Mutating a nanobody against a 1,4-alpha-glucan branching enzyme

The target is a 1,4-alpha-glucan branching enzyme from Acidobacteriota, or possibly one domain of it. The site spans strands, loops and a little helix, mixing hydrophobic side chains with charged ones.

Target sequence: MAQSEGLTHTTTDHDEIRHWAEQRGARPARVKSASHRQGHAGMIGLQFPGFPVDELLQPISWDEFFAEFEKNKLALTYQETTVGGLKSNFNKLVTRKGM

Starting nanobody: QVQLQQSGGGLVQAGGSLRLSCAASGRTSSIVIVGWFRQAPGKEREFVGGILWSNGRTTYADSVRGRFTISRDDAKATVYLQMNSLKPEDTAVYYCATEDTFSGPLKEENFDIWGQGTQVTVSS

Folding the sequences together gives this model.
């Protein structure tokens, strides 16, 4: 697939997601827990260098990330480049029913 | 859907304090994070700080760290931005916003629902 500036893609392919994230220095992560609450147990995300989310997230393995990703039937919508042609960090985890 | 109603704001002298409020209504159980953003004239909207809905953990931009505090009143589904030691550089329209998934960058394009904005003006 040709990568165009400004376009978004949605995928469930684990290798595609991992490669996209690693190209940007991002690491798989989950919400730091303050308790044993189950309400947000499936909340995962990508932790990018230089952003203030480090106080909110803890790193996990890609295996753990993708286990949760599949458990919650997620997909990743991401952008390869911005309209200006720079590498984009835009991403959003969505449920597959929206695909 | 979630709706956000802002209140607070106004004019204050440098060194002063203000508290902004952001009341959430509707499907508030879908909120993952509430963020505060600000936009000065001619500048891009910038992240100020945020609070995780589930556990109350906060994070802040370096420019406000130590001066601004975010808190939540669970019973009222309301998030507050307490702004202390205000400087003229803090003058901006302040927005609260939510997203229902994680997004690492904490950038305006990742937030789905926005409050209407409130002006904060800090005079010298």
């Amino acid at each position: 697939m040709a990568q165009s500036e400004g376009l978004t893609h949605t995928t469930t392919d684990h290798d595609e997601i991992r490669h996209w994230a690693e190209q940007r220095g991002a690491r798989p992560a989950r919400v730091k827990s303050a308790s044993h609450r189950q309400g947000h147990a499936g909340m995962i995300g990508l932790q990018f260098p230089g952003f203030p989310v480090d106080e909110l997230l803890q790193p996990i393995s890609w295996d753990e990330f993708f286990a949760e990703f599949e458990k919650n039937k997620l997909a990743l919508t991401y952008q390869e480049t911005t309209v200006g042609g720079l590498k984009s960090n835009f991403n959003k985890l969505v449920t597959r029913k929206g695909m | 859907q979630v709706q956000l109603q802002q209140s607070g704001g106004g004019l204050v002298q440098a060194g002063g304090s203000l508290r902004l409020s952001c009341a959430a209504s509707g499907r508030t159980s879908s909120i993952v994070i509430v963020g505060w953003f600000r936009q000065a004239p001619g500048k891009e909207r910038e992240f100020v700080g945020g609070i995780l809905w589930s556990n109350g953990r906060t994070t802040y931009a370096d420019s406000v760290r130590g001066r601004f505090t975010i808190s939540r009143d669970d019973a009222k589904a309301t998030v507050y931005l307490q702004m202390n030691s205000l400087k003229p550089e803090d003058t901006a329209v302040y927005y609260c916003a939510t997203e229902d998934t994680f997004s690492g960058p904490l950038k305006e394009e990742n937030f789905d629902i926005w409050g209407q904005g409130t002006q904060v003006t800090v005079s010298s």

Numbering runs sequentially along each chain, without an antibody scheme, and all mutations are in the binder. Every structure and binding verdict here comes from prediction, not measurement.

Initially, the nanobody's CDR2 loop meets target Val31, Lys32, Glu55 and Leu56, while CDR3 reaches target Phe51, Val53 and Asn89 through Lys92. Each variant is built from and compared with the best design so far, the incumbent.

What happens with Thr101 to Trp and Phe102 to Met? Predicted binding is essentially unchanged, so the starting design stays. Threonine only grazes the target, whereas tryptophan lies against target Met43, Asn72, Leu74 and Leu93. Methionine keeps phenylalanine's contacts with target Val31 and Leu57. The added packing brings no evident net gain.

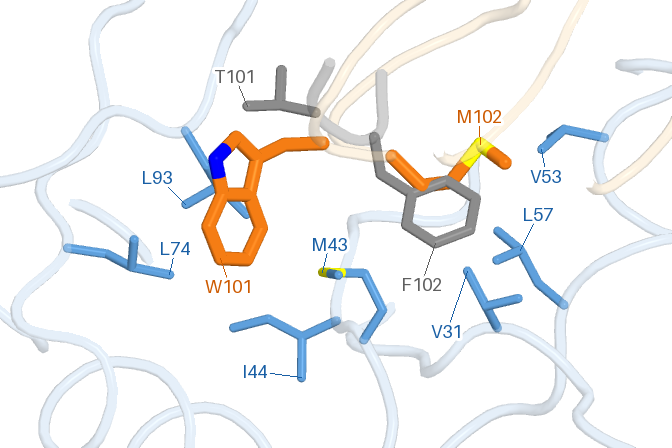
Thr101 to Trp and Phe102 to Met near target Val31, Met43 and Leu93, with old side chains gray, new ones orange and target residues blue. Dashes in these pictures mark polar contacts in a single prediction; some don't hold up in repeat predictions, and the text doesn't count them.

How about Asp100 to Gly, Gly104 to Asp and Leu106 to Gly? Predicted binding is sharply reduced, with no reliable pose. The leucine touching target Val53 is removed, and a charge arrives where glycine skims target Leu46, Phe48 and Phe51. Both plausibly suit this oily patch poorly.

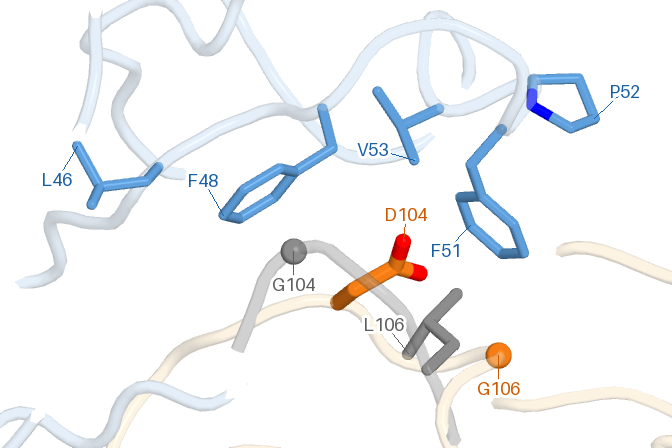
Gly104 to Asp and Leu106 to Gly beside target Phe48, Phe51 and Val53.

What do Arg57 to Leu, Pro105 to Asn and Lys107 to Asn do? This variant outperforms in silico and becomes the incumbent. In CDR2, leucine still rests on target Lys32, probably relieving the repulsion between two positive charges. Asn105 keeps proline's contacts with target Phe48 and Phe51 and hydrogen-bonds to the target's Asn89 backbone, which proline's ring cannot do. Position 107 stays on target Phe51, and binder Gly104 gains a backbone bond to target Phe48. No single mutation can take the credit.

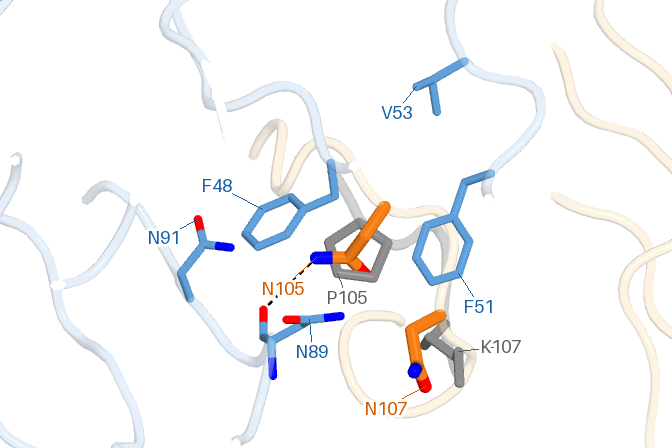
Pro105 to Asn and Lys107 to Asn near target Phe48, Phe51 and Asn89.

What follows from Leu57 to Ile, Thr58 to Gly and Asn110 to Asp? A much weaker binder is expected. The CDR2 positions keep their contacts, but Asp110 loses asparagine's hydrogen bond to the target's Asn91 backbone, perhaps because a carboxylate cannot donate one. Binder Gly104 also loses its backbone bond, and Asn105 and Asn107 leave target Phe51.

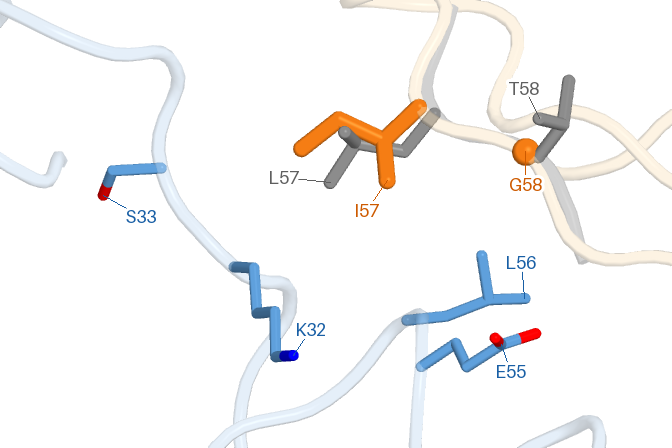
Leu57 to Ile and Thr58 to Gly near target Lys32, Glu55 and Leu56.

How do Asn55 to Tyr, Phe102 to Asp and Glu109 to Gln fare? They are predicted to destabilize the complex greatly, leaving its geometry uncertain. Possible causes are losing asparagine's bond to the target's Lys32 backbone and bringing an acid to hydrophobic target Val31 and Leu57.

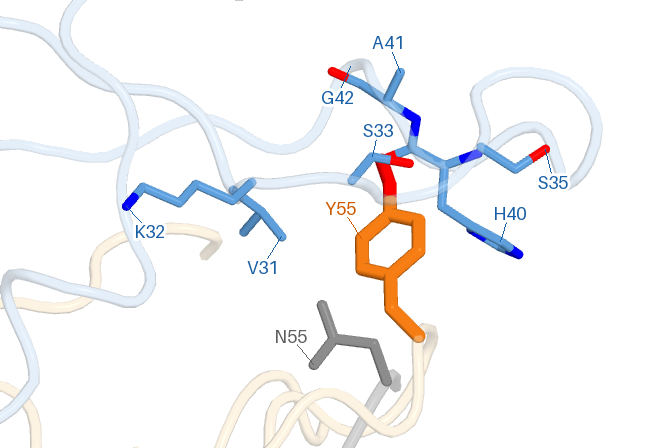
Asn55 to Tyr near target Lys32, Ser33 and His40.

What about Ser54 to Tyr with Asn110 to Gln? Predicted binding is improved, and both are carried forward. Serine has no steady partner, while the larger tyrosine reaches target His40. Glutamine preserves the amide and its bond to the target's Asn91 backbone, and also leans on target Phe90. Either addition could contribute.

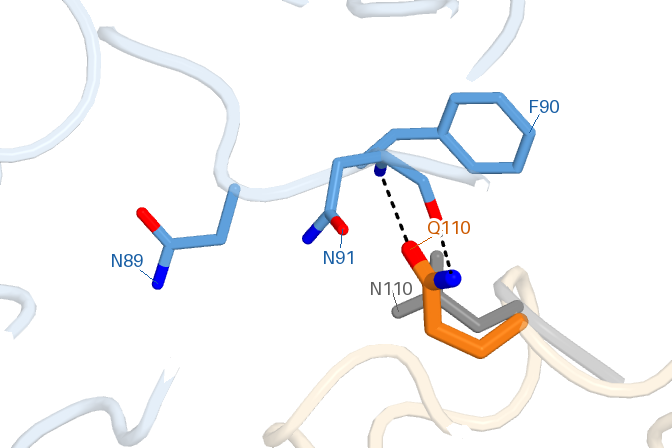
Asn110 to Gln beside target Asn89, Phe90 and Asn91.

Where do Thr58 to Ala, Gly104 to Asp and Leu106 to Asn lead? The variant underperforms badly in silico and cannot be placed reliably. The incumbent's Leu106 covers target Phe51, Pro52 and Val53, so a polar replacement with an acid nearby probably sacrifices hydrophobic contact.

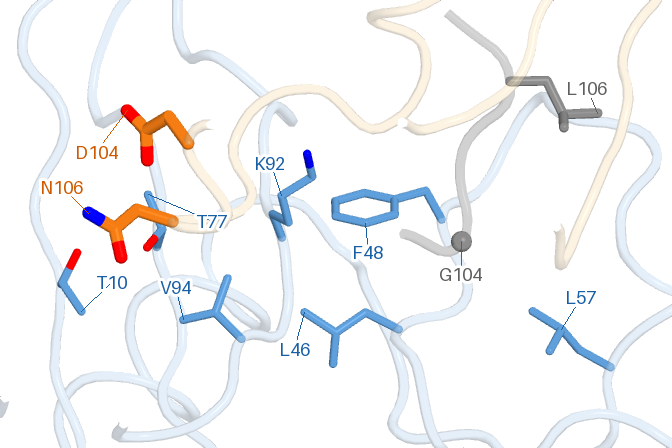
Gly104 to Asp and Leu106 to Asn, laid onto the earlier pose, with target Leu46, Phe48 and Leu57.

What comes of Tyr54 to Asn, Ser103 to Asp and Asn105 to Phe? They are predicted to diminish binding severely, and no dependable pose emerges. The tyrosine ring on target His40 is removed, and hydrogen bonds from positions 103 and 105 to target Asn91 and Asn89 may go too.

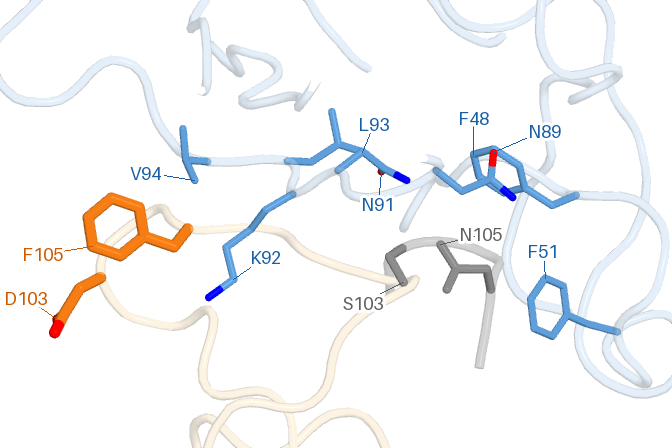
Ser103 to Asp and Asn105 to Phe, overlaid on the earlier pose, with target Phe48, Asn89 and Asn91.

Do Leu52 to Val and Ser103 to Thr make a difference? Predicted binding is reduced. Valine still touches target Leu56. Threonine, like serine, bonds to target Asn91, and adds a backbone bond to target Leu46 and packing against Asn91 and Leu93. These contacts do not explain the decline.

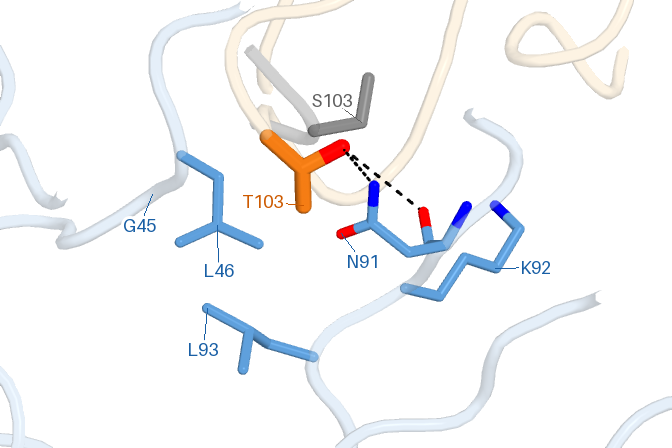
Ser103 to Thr among target Leu46, Asn91 and Leu93.

How about Gly104 to Ala, Leu106 to Arg and Asn107 to Asp? This is expected to be a far weaker binder, with no clear placement. Two residues lying against target Phe51 become charged, and burying charge on a nonpolar surface is likely costly.

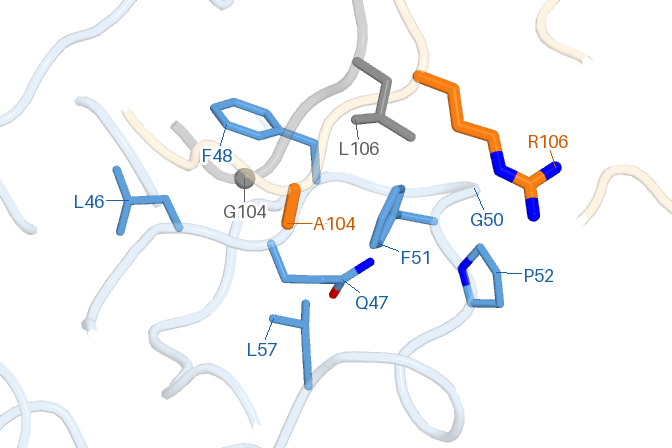
Gly104 to Ala and Leu106 to Arg near target Phe48, Phe51 and Pro52.

What do Thr59 to Ser, Thr101 to Ile and Asn107 to Tyr bring? Predicted binding drops steeply, and the pose is unresolved. Serine retains a hydroxyl, so the bulkier residues at 101 and 107, where the incumbent meets target Lys92 and Phe51, may be the trouble.

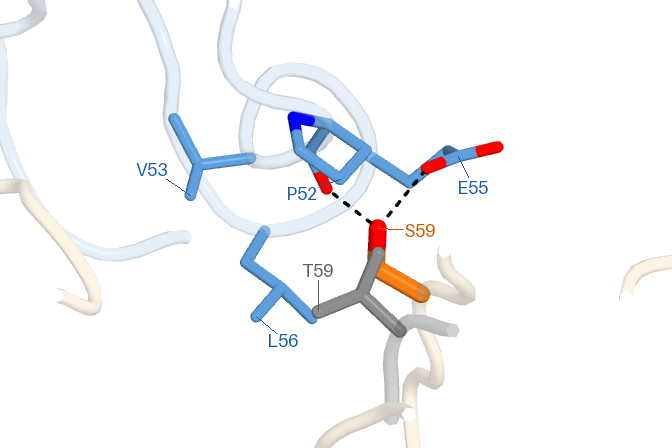
Thr59 to Ser beside target Pro52, Glu55 and Leu56.

What if Thr59 to Ser comes with Phe102 to His and Glu109 to Trp? The combination is predicted to boost binding and becomes the incumbent. Serine keeps threonine's hydrogen bonds to target Glu55 and the Pro52 backbone. Histidine gives up target Val31 and Leu57 and only brushes Ala41, while tryptophan keeps glutamate's contact with target Phe90 and adds Asn89.

The pose also shifts. Binder Asn105 leaves target Phe48 and Phe51 to hydrogen-bond with Ile44, Leu46 and Asn91, and the binder's framework Phe47 gains target Phe51 and Val53. The benefit may lie in this rearrangement as much as in any one side chain.

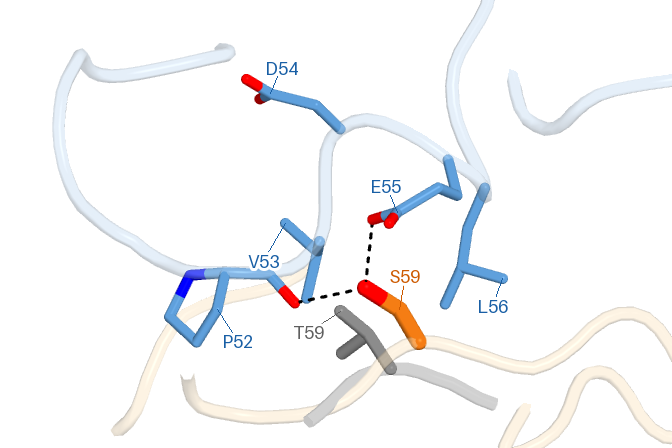
Thr59 to Ser with target Pro52, Val53, Glu55 and Leu56.

How do Thr58 to Asp, Asn105 to Val and Asp112 to Asn perform? They underperform heavily in silico, without a trustworthy pose. Positions 58 and 112 hardly engage the target, which points tentatively to 105, where valine cannot reproduce asparagine's side-chain hydrogen bonds.

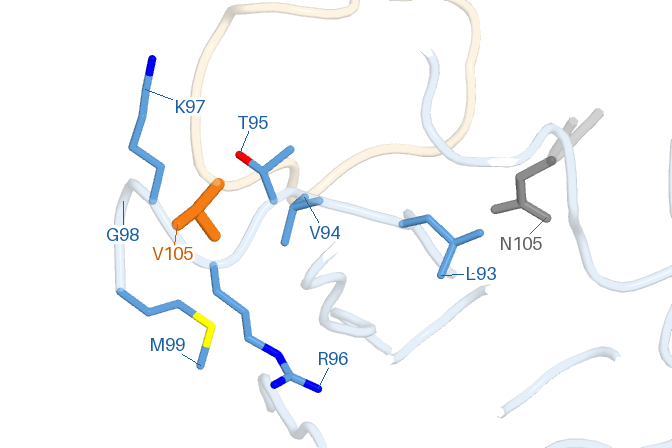
Asn105 to Val, superimposed on the earlier pose, with target Leu93, Val94 and Thr95.

And Ser30 to His, Ser103 to Asn and Asn105 to Asp? Predicted binding is greatly reduced, and the arrangement is uncertain. The two serines make little or no contact. Aspartate matches asparagine's shape but lacks its hydrogen-bond donor, which the target's Leu46 backbone may need.

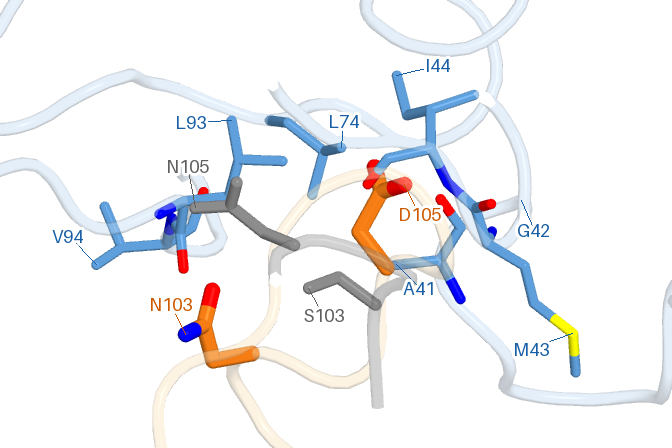
Ser103 to Asn and Asn105 to Asp, laid onto the earlier pose, with target Met43, Ile44 and Leu93.

What happens with Ser30 to Pro, Ile31 to Leu and Ser103 to Tyr? They are predicted to destabilize the complex markedly. Neither CDR1 position has steady contact before or after. Tyrosine reaches target Asn72 and Leu74, which serine does not, but binder Asn107 loses its bond to the target's Asn91 backbone, suggesting a disturbed CDR3.

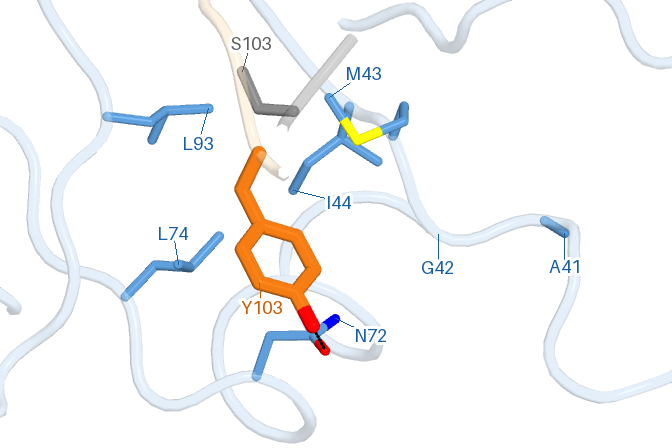
Ser103 to Tyr near target Met43, Asn72 and Leu74.

What about Ser59 to Thr with Trp109 to Asp? Much weaker binding is expected, with no convincing pose. Threonine makes the same hydrogen bonds as serine in earlier incumbents, so the likelier cause is replacing the broad ring on target Asn89 and Phe90 with a short acid.

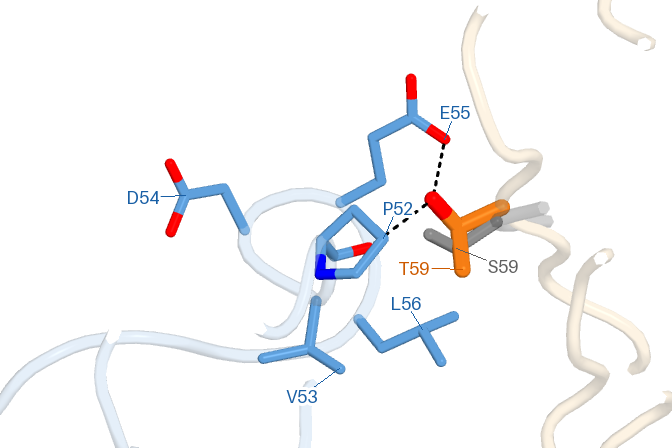
Ser59 to Thr near target Pro52, Glu55 and Leu56.

Where do Asn55 to Gln, Gly104 to Tyr and Leu106 to Ile lead? They are predicted to diminish binding. Glutamine preserves the bond to the target's Lys32 backbone, but tyrosine loses glycine's backbone bond to target Ile44. Isoleucine holds only target Leu57, where leucine also covers Val53 and Leu56. Either loss could matter.

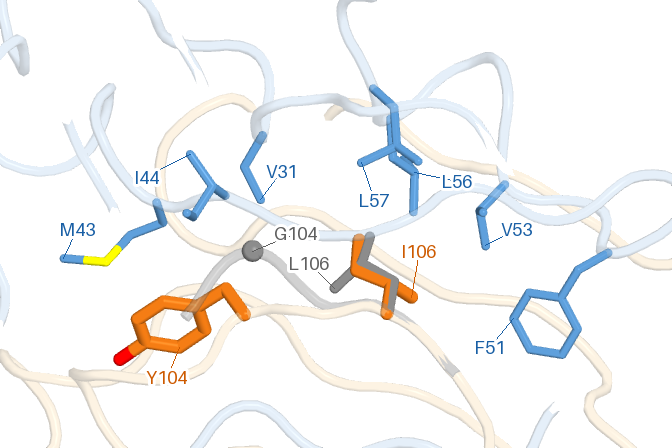
Gly104 to Tyr and Leu106 to Ile near target Ile44, Val53 and Leu57.

What do Tyr54 to Ser and Asn107 to Lys do? Predicted binding is strongly reduced, and the nanobody has no assured position. Both restore starting residues, but in the shifted pose tyrosine rests on target Met43 and asparagine hydrogen-bonds to target Asn91, roles the originals may not fill.

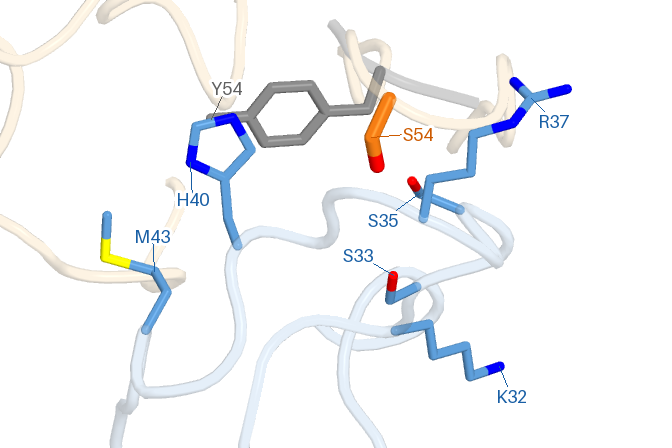
Tyr54 to Ser near target His40 and Met43.

The best design overall carries Ser54 to Tyr, Arg57 to Leu, Thr59 to Ser, Phe102 to His, Pro105 to Asn, Lys107 to Asn, Glu109 to Trp and Asn110 to Gln. It far outperforms the start in silico, with a confidently predicted interface.

Final nanobody: QVQLQQSGGGLVQAGGSLRLSCAASGRTSSIVIVGWFRQAPGKEREFVGGILWYNGLTSYADSVRGRFTISRDDAKATVYLQMNSLKPEDTAVYYCATEDTHSGNLNEWQFDIWGQGTQVTVSS

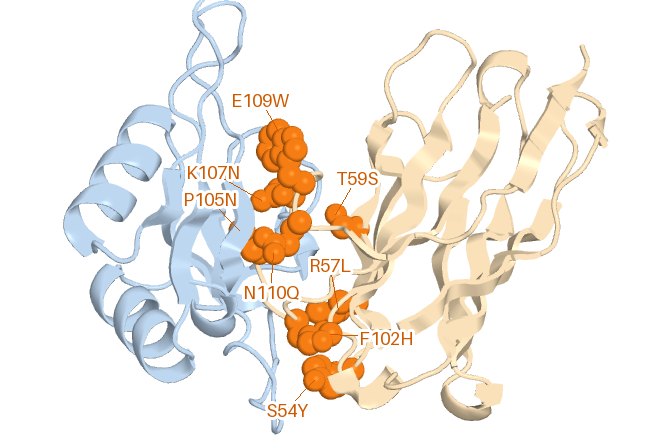
The final complex, with the target pale blue, the binder pale orange and side chains that differ from the start as orange spheres.

What does this target want? Because mutations come in groups, single-position preferences remain inferences. The predictions favor a CDR3 that hydrogen-bonds to the target's strands at Ile44, Leu46, Asn91 and Leu93, using glycine at 104 and neutral amides at 105, 107 and 110. They pair this with leucine at 106 against target Val53, Leu56 and Leu57, and a large aromatic at 109 against target Phe90.

In CDR2, they favor tyrosine at 54, an amide at 55 and uncharged leucine at 57 beside target Lys32, and a small hydroxyl at 59 for target Glu55, which also forms a salt bridge with binder Arg65. They disfavor new acids across binder positions 102 to 105, larger side chains at 103 or 104, and polar or charged replacements for binder Leu106.